An arginine projects from one helix of the binding site on this target, a MarR family transcriptional regulator from Pseudomonadota, and two consecutive prolines begin another helix nearby. The binder is a 72-residue helical miniprotein. All structures and binding outcomes here come from computation, with no experiment behind them.

Target sequence: MTTGRKKTAGADTSQAAPGAPASPASLASRHDRTERLDSHVLEALVGYNTRRAWSMISAVFSERMAPYGLKQVDFSVLSLLGHNPGATSRQLCSTLDILPPNLVSLVATMDSRGLIERRPHPRDGRAVGLHLTPAGEKLVHEAEQAVVQLELEASAKLTTRERDTLIKLLQKIYL

Starting binder: PNYGNPDVLKEALKGTPDFEKLMAESKEFHKKWMAGEKDPSADPDDLDRQFNDFLKAYTAFMKKEAAKLEAQ

The two are predicted to dock like this:
């Protein structure tokens, strides 16, 4: 009847004895600091990955563009004016998908820095066009060279083909 | 505080009724510009005029508020 040896002690599931006779150091050392969150659902999302990639690129942009005093949106507006002299504020807001109050602030800052000026629209003066000043042209020329370089550095893990493909895929989302 | 700095001024006005109304209007006008950009029957000069009228009103409002805050 009660025979047998009961493996009750062996089945008592006692962990390694206290005092760590077996020391899988990873168990002791990773009590709270070494556990990684499971992010596999987020990692499969385009929105999550574009936000993470943008965060990395944005940090590189901020560091490299500090000598020019330009945020990404400042650079985008000035670059558009360099390639589209006379662009209107509406065109800038539409192209960059920014709200009019944010453009007003940006334009005021660029104007106070002597980088842009307003001119009458070529056709009849009804709409005011924005133009780079000579100082703005010089700044944009230098800034565009710096942006090309920082983009290569920030995407250095991508081949040229991968970079071109990524750009096309991103544009398919928002165009 | 330097209320001549647009970002400082915006932060000071955040949450006030008149400023929040202008921000809501700017979102509505943004929808109109985006739609007008795609509408072949829209007059681009008229769109630019309406846009510039909004900017003029916004700029005048912000200038007036800056002056009030600096007088305090």
């Amino acid at each position: 009847m009660t025979t047998g040896r009961k493996k009750t002690a062996g089945a008592d599931t006692s962990q390694a004895a206290p005092g760590a006779p077996a020391s899988p150091a990873s168990l002791a050392s990773r009590h709270d600091r070494t556990e990684r969150l499971d992010s596999h659902v987020l990692e499969a999302l385009v929105g999550y990955n574009t936000r993470r990639a943008w965060s990395m690129i944005s940090a590189v942009f901020s560091e490299r563009m500090a000598p020019y005093g330009l945020k990404q949106v400042d650079f985008s507006v000035l670059s558009l004016l360099g390639h589209n002299p006379g662009a209107t504020s509406r065109q800038l807001c539409s192209t960059l998908d920014i709200l009019p109050p944010n453009l007003v602030s940006l334009v005021a800052t660029m104007d106070s820095r002597g980088l842009i000026e307003r001119r009458p629209h070529p056709r009849d003066g009804r709409a005011v066009g924005l133009h780079l000043t000579p100082a703005g042209e010089k700044l944009v020329h230098e800034a565009e060279q710096a942006v090309v370089q920082l983009e290569l550095e920030a995407s250095a893990k991508l081949t040229t083909r991968e970079r071109d493909t990524l750009i096309k895929l991103l544009q398919k989302i928002y165009l | 505080p330097n209320y001549g700095n647009p970002d400082v001024l915006k932060e000071a006005l955040k949450g006030t009724p008149d400023f929040e109304k202008l921000m809501a209007e700017s979102k509505e006008f943004h929808k109109k510009w985006m739609a007008g950009e795609k509408d072949p029957s829209a007059d681009p000069d008229d769109l630019d005029r309406q846009f510039n009228d909004f900017l003029k009103a916004y700029t005048a409002f912000m200038k007036k508020e800056a002056a009030k805050l600096e007088a305090q």

Each round edits the parent sequence, meaning the best binder so far, and is judged against it.

## Round 1: positions 30 and 37

What do His30Ser and Glu37Leu do in the binder's second helix? The histidine touches target Leu99 and hydrogen-bonds to Asp97; the glutamate touches target Ser94 and forms a salt bridge with Arg90.

Result: The pair is predicted to boost binding greatly and is kept. The binder shifts, setting Ser30 against target Leu99 and Pro100, and Leu37 against target Arg90, Cys93 and Ser94. Binder Phe29 now reaches target Pro100. A smaller side chain and added nonpolar surface may together allow a closer fit.

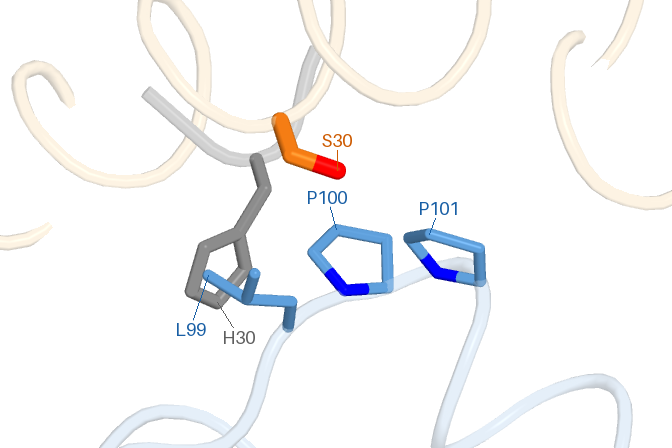
His30Ser near target Leu99, Pro100 and Pro101, with the old binder overlaid on the new pose (old side chain gray, new orange, target residues blue). In every panel, a dashed line is a polar contact in that particular model; the text goes by what most predictions agree on, which may be fewer bonds.

## Round 2: positions 33 and 51

How do Trp33Phe and Phe51Tyr fare? The tryptophan rests on target Arg90, Cys93 and Pro100, and the phenylalanine on target Ser89, Pro100, Leu103 and Val104.

Result: Both carry forward, as together they are predicted to boost binding. Binder Phe33 keeps the same partners, while Tyr51 adds target Cys93. Fuller coverage of this patch may explain the gain.

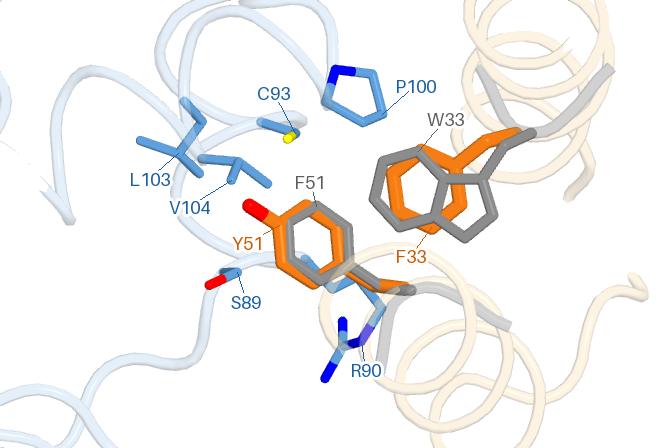
Phe51Tyr and Trp33Phe among target Ser89, Arg90, Cys93, Pro100, Leu103 and Val104.

## Round 3: positions 44 and 55

What follows from Pro44Lys and Leu55Ala in the binder's third helix? The proline makes a backbone hydrogen bond to target Arg90, and the leucine touches target Val104.

Result: These edits are predicted to boost binding and join the parent sequence. Binder Lys44 keeps the bond and also lies against Arg90. Ala55 only grazes target Val104, and binder Tyr58 gains target Pro101. The added packing plausibly helps.

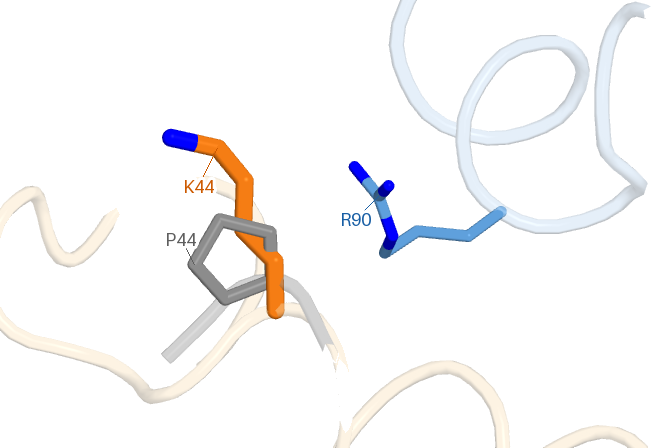
Pro44Lys beside target Arg90.

## Round 4: positions 54 and 58

What about Phe54Leu with Tyr58Trp? Both original rings contact target Pro101 and Val104, and the phenylalanine also meets Pro100.

Result: The combination is predicted to diminish binding sharply and is dropped. Binder Leu54 loses target Val104, and Trp58 loses target Pro101. Thinner coverage here probably outweighs new contacts elsewhere.

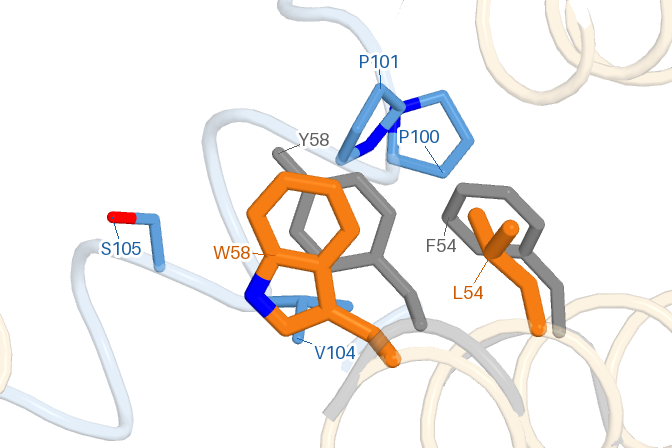
Phe54Leu and Tyr58Trp near target Pro100, Pro101, Val104 and Ser105.

## Round 5: positions 7 and 45

What happens with Asp7Glu and Asp45Gln? The aspartates form salt bridges with target Lys71 and Arg126 respectively, and the second also sits near the like-charged target Asp124.

Result: Predicted binding is about level, so the parent sequence stays. Binder Glu7 has no lasting contact, and Gln45 only brushes target Asp124. Both bridges seem dispensable, though relief of repulsion could offset their loss.

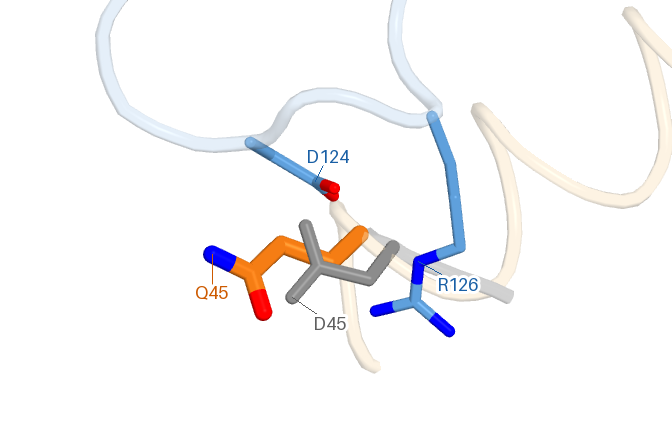
Asp45Gln beside target Asp124 and Arg126.

## Round 6: positions 26 and 51

How does the interface respond to Ser26Glu and Tyr51Leu? The serine grazes target Pro101. The tyrosine contacts target Ser89, Cys93, Pro100, Leu103 and Val104, and hydrogen-bonds to the Val104 backbone.

Result: This variant is predicted to diminish binding and is set aside. Binder Glu26 settles against target Pro101, while Leu51 reaches only target Ser89, Arg90 and Pro100. Losing the ring's reach and its hydrogen bond is a likely cost.

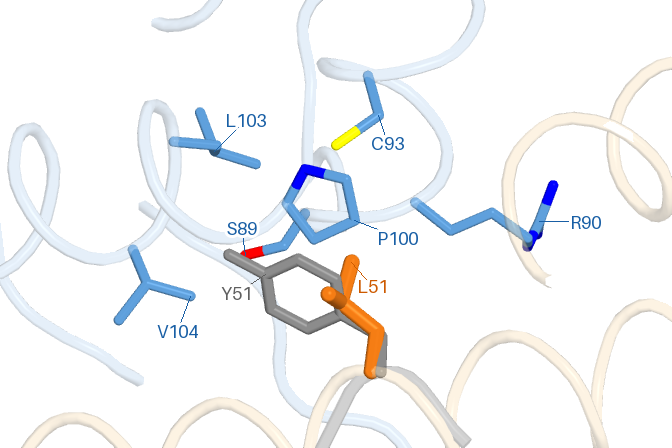
Tyr51Leu among target Ser89, Arg90, Cys93, Pro100, Leu103 and Val104.

## Round 7: positions 37 and 54

What do Leu37Asn and Phe54Val bring? The leucine covers target Arg90, Cys93 and Ser94, and the phenylalanine covers target Pro100, Pro101 and Val104.

Result: Neither is kept, since the pair is predicted to diminish binding greatly. Binder Asn37 loses target Cys93, and Val54 makes no stable contact. Reduced nonpolar packing at both patches is the probable reason.

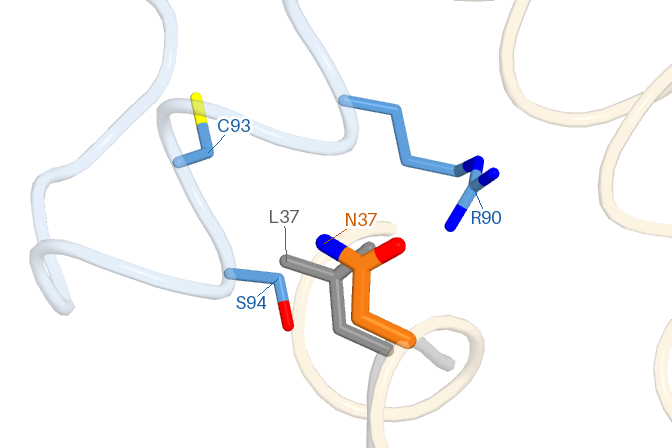
Leu37Asn beside target Arg90, Cys93 and Ser94.

## Round 8: positions 45 and 49

Do Asp45Lys and Arg49Gly alter binding? The aspartate lies by target Asp124 and Arg126; the binder's arginine has no regular target partner.

Result: Little changes in predicted binding, and the parent sequence stands. Binder Lys45 touches target Asp124, and binder Asn52 hydrogen-bonds to the backbone of target Arg126. With both charges nearby, position 45 may accept either sign.

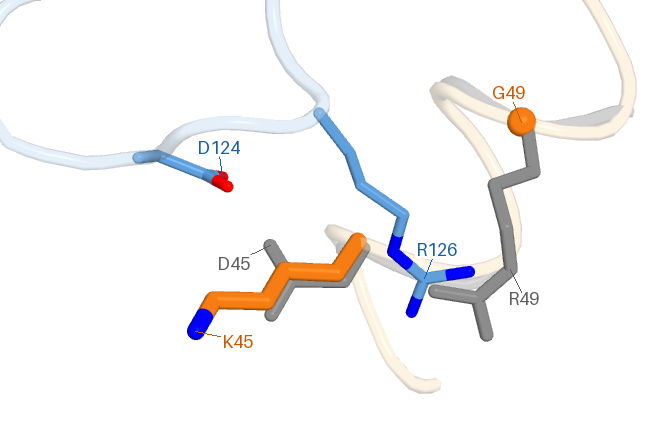
Asp45Lys and Arg49Gly near target Asp124 and Arg126.

## Round 9: positions 49 and 54

What comes of Arg49Ala and Phe54Tyr? The arginine makes no consistent contact, while the phenylalanine spans target Pro100, Pro101 and Val104.

Result: Binding is predicted to stay much the same, and the edits are left behind. Binder Tyr54 retains all three partners, and Ala49 skims target Arg126. Preserving the ring appears to preserve the fit.

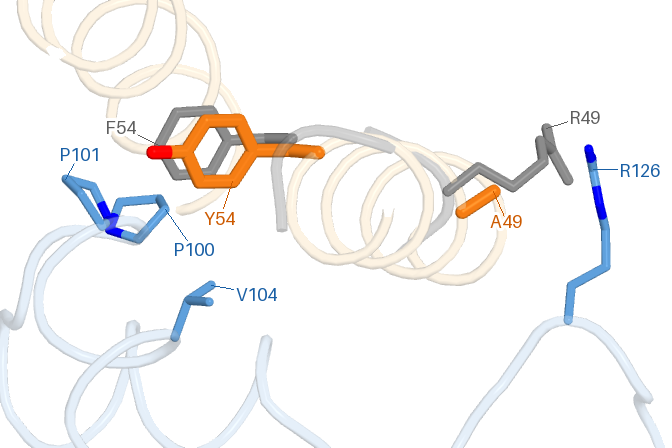
Phe54Tyr and Arg49Ala with target Pro100, Pro101, Val104 and Arg126.

## Round 10: positions 49 and 55

How do Arg49Tyr and Ala55Val compare with the parent sequence? The arginine lacks a settled contact, and the alanine just reaches target Val104.

Result: They are predicted to diminish binding steeply and are discarded. Binder Tyr49 hydrogen-bonds to target Asp124 and touches Arg126, while Val55 meets target Val104. However, binder Tyr51 loses target Cys93, Leu103 and its bond to Val104, suggesting that the new contacts displace more valuable ones.

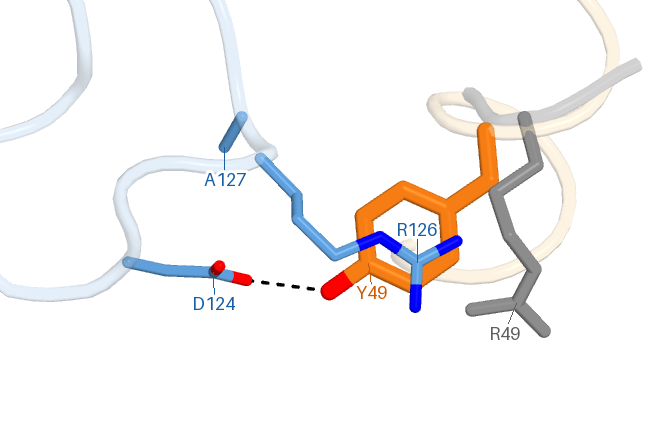
Arg49Tyr beside target Asp124, Arg126 and Ala127.

## Round 11: positions 33 and 45

What is the effect of Phe33Trp with Asp45Leu? The phenylalanine touches target Arg90, Cys93 and Pro100; the aspartate pairs with target Arg126.

Result: With predicted binding roughly unchanged, the parent sequence remains. Binder Trp33 keeps those three contacts, and Leu45 rests on target Asp124. Either ring seems to serve at 33, hinting that Phe51Tyr mattered more in round 2, though no variant isolates it.

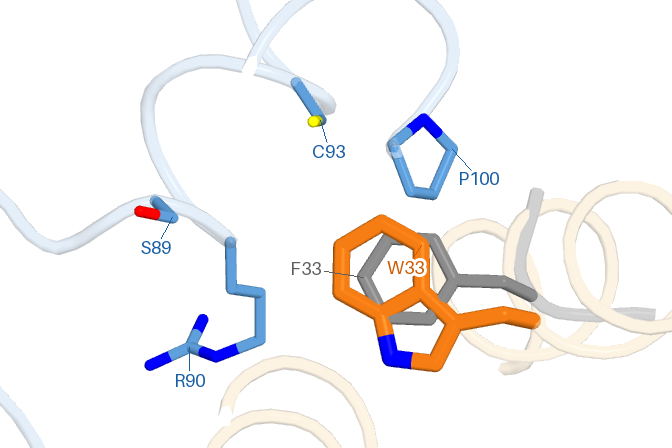
Phe33Trp among target Ser89, Arg90, Cys93 and Pro100.

## Round 12: positions 37 and 54

Where do Leu37Phe and Phe54Ile lead? The leucine sits on target Arg90, Cys93 and Ser94, and the phenylalanine on target Pro100, Pro101 and Val104.

Result: The edits are predicted to diminish binding severely and are dropped. No reliable bound arrangement emerges, so contacts cannot explain the loss.

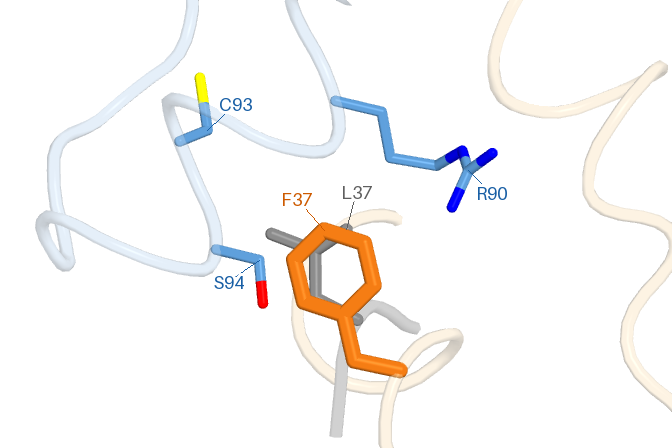
Leu37Phe with target Arg90, Cys93 and Ser94.

## Round 13: positions 29 and 33

What changes with Phe29Leu and Phe33Val? Both rings touch target Pro100, and the second also meets Arg90 and Cys93.

Result: Predicted to diminish binding greatly, this pair goes no further. Binder Leu29 keeps target Pro100, but Val33 trades target Cys93 and Pro100 for Ser94, and binder Met34 loses target Asp97 and Leu99. Valine may be too short to span the two target helices.

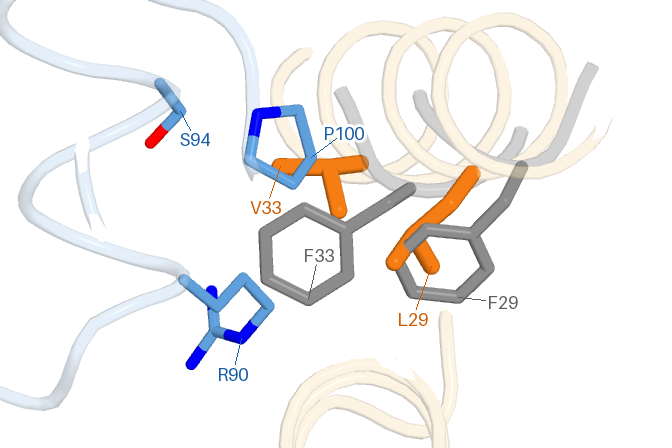
Phe33Val and Phe29Leu near target Arg90, Ser94 and Pro100, with the old binder overlaid on the new pose.

## Round 14: positions 30 and 44

How do Ser30Ala and Lys44Thr perform? The serine touches target Leu99; the lysine lies against target Arg90 and makes a backbone hydrogen bond to it.

Result: Predicted binding holds about steady, leaving the parent sequence in place. Both replacements keep these contacts, probably because alanine is also small and a backbone bond needs no particular side chain.

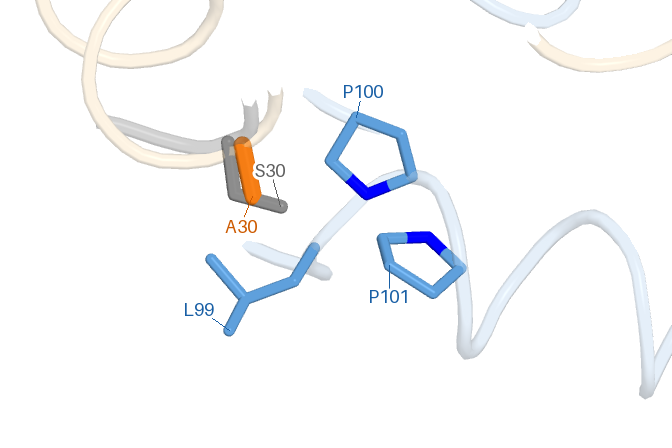
Ser30Ala beside target Leu99, Pro100 and Pro101.

## Round 15: positions 44 and 49

What about Lys44Arg and Arg49Asn? The lysine contacts target Arg90, while the binder's arginine has no steady partner.

Result: No appreciable change in binding is predicted, and neither edit is adopted. Binder Arg44 keeps the packing and backbone bond to Arg90, apparently tolerating the like charge. Binder Asn49 scarcely reaches target Arg126.

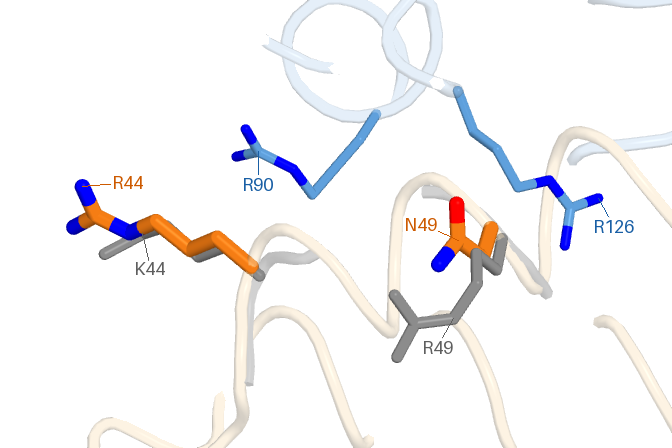
Lys44Arg and Arg49Asn near target Arg90 and Arg126.

## Round 16: positions 29 and 54

What do Phe29Ala and Phe54Val do? Both rings contact target Pro100, and the second extends to Pro101 and Val104.

Result: Together they are predicted to diminish binding sharply, so the parent sequence is retained. Binder Ala29 loses contact and Val54 reaches only the target's prolines, while binder Lys44 and Tyr51 lose their hydrogen bonds to the target. Removing both rings may loosen the wider interface.

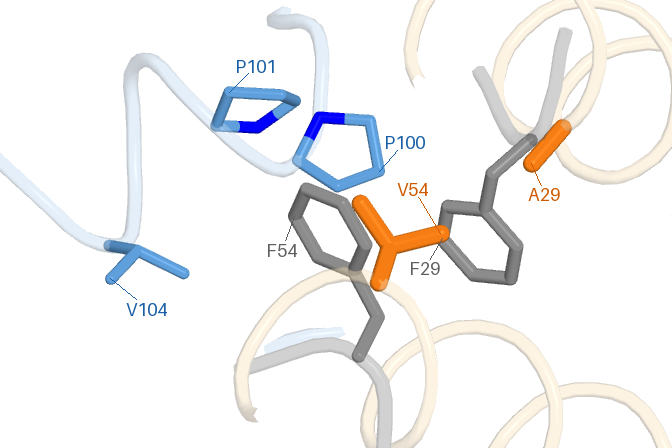
Phe54Val and Phe29Ala near target Pro100, Pro101 and Val104.

## What does this target want?

The best design comes from round 3 and carries His30Ser, Trp33Phe, Glu37Leu, Pro44Lys, Phe51Tyr and Leu55Ala. Its interface is modelled with confidence, and its predicted binding is far better than that of the starting binder.

Best sequence: PNYGNPDVLKEALKGTPDFEKLMAESKEFSKKFMAGLKDPSADKDDLDRQYNDFAKAYTAFMKKEAAKLEAQ

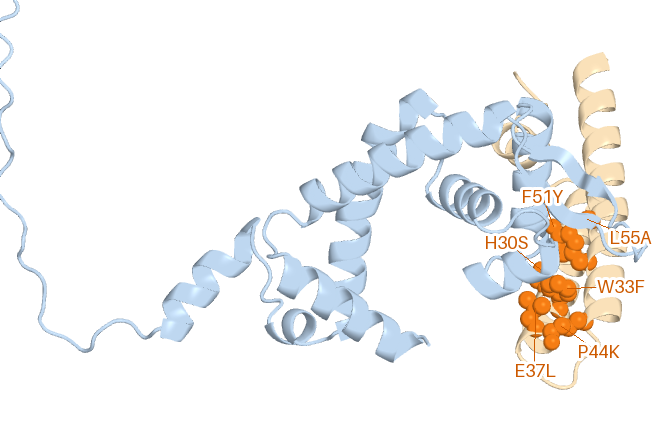
The whole final complex, with the target pale blue, the binder pale orange and side chains that differ from the start as orange spheres.

The predictions favor broad aromatic and nonpolar coverage of target Arg90, Cys93, Pro100, Pro101 and Val104, although paired edits leave each position's role an inference. On the binder, that means Phe at 29, Phe or Trp at 33, Leu at 37, Tyr at 51 and 58, and Phe or Tyr at 54. Small residues suit 30 (Ser or Ala) and 55 (Ala). Target Arg90 is also held by a backbone hydrogen bond from binder position 44, where Lys, Thr and Arg all serve, and by the unedited binder residues Leu47 and Asp48.

Salt bridges from binder positions 7 and 45 appear optional. The predictions argue against replacing the central rings with aliphatic side chains, especially at 54, and against combining Tyr49 with Val55, which adds contacts at the apparent expense of binder Tyr51.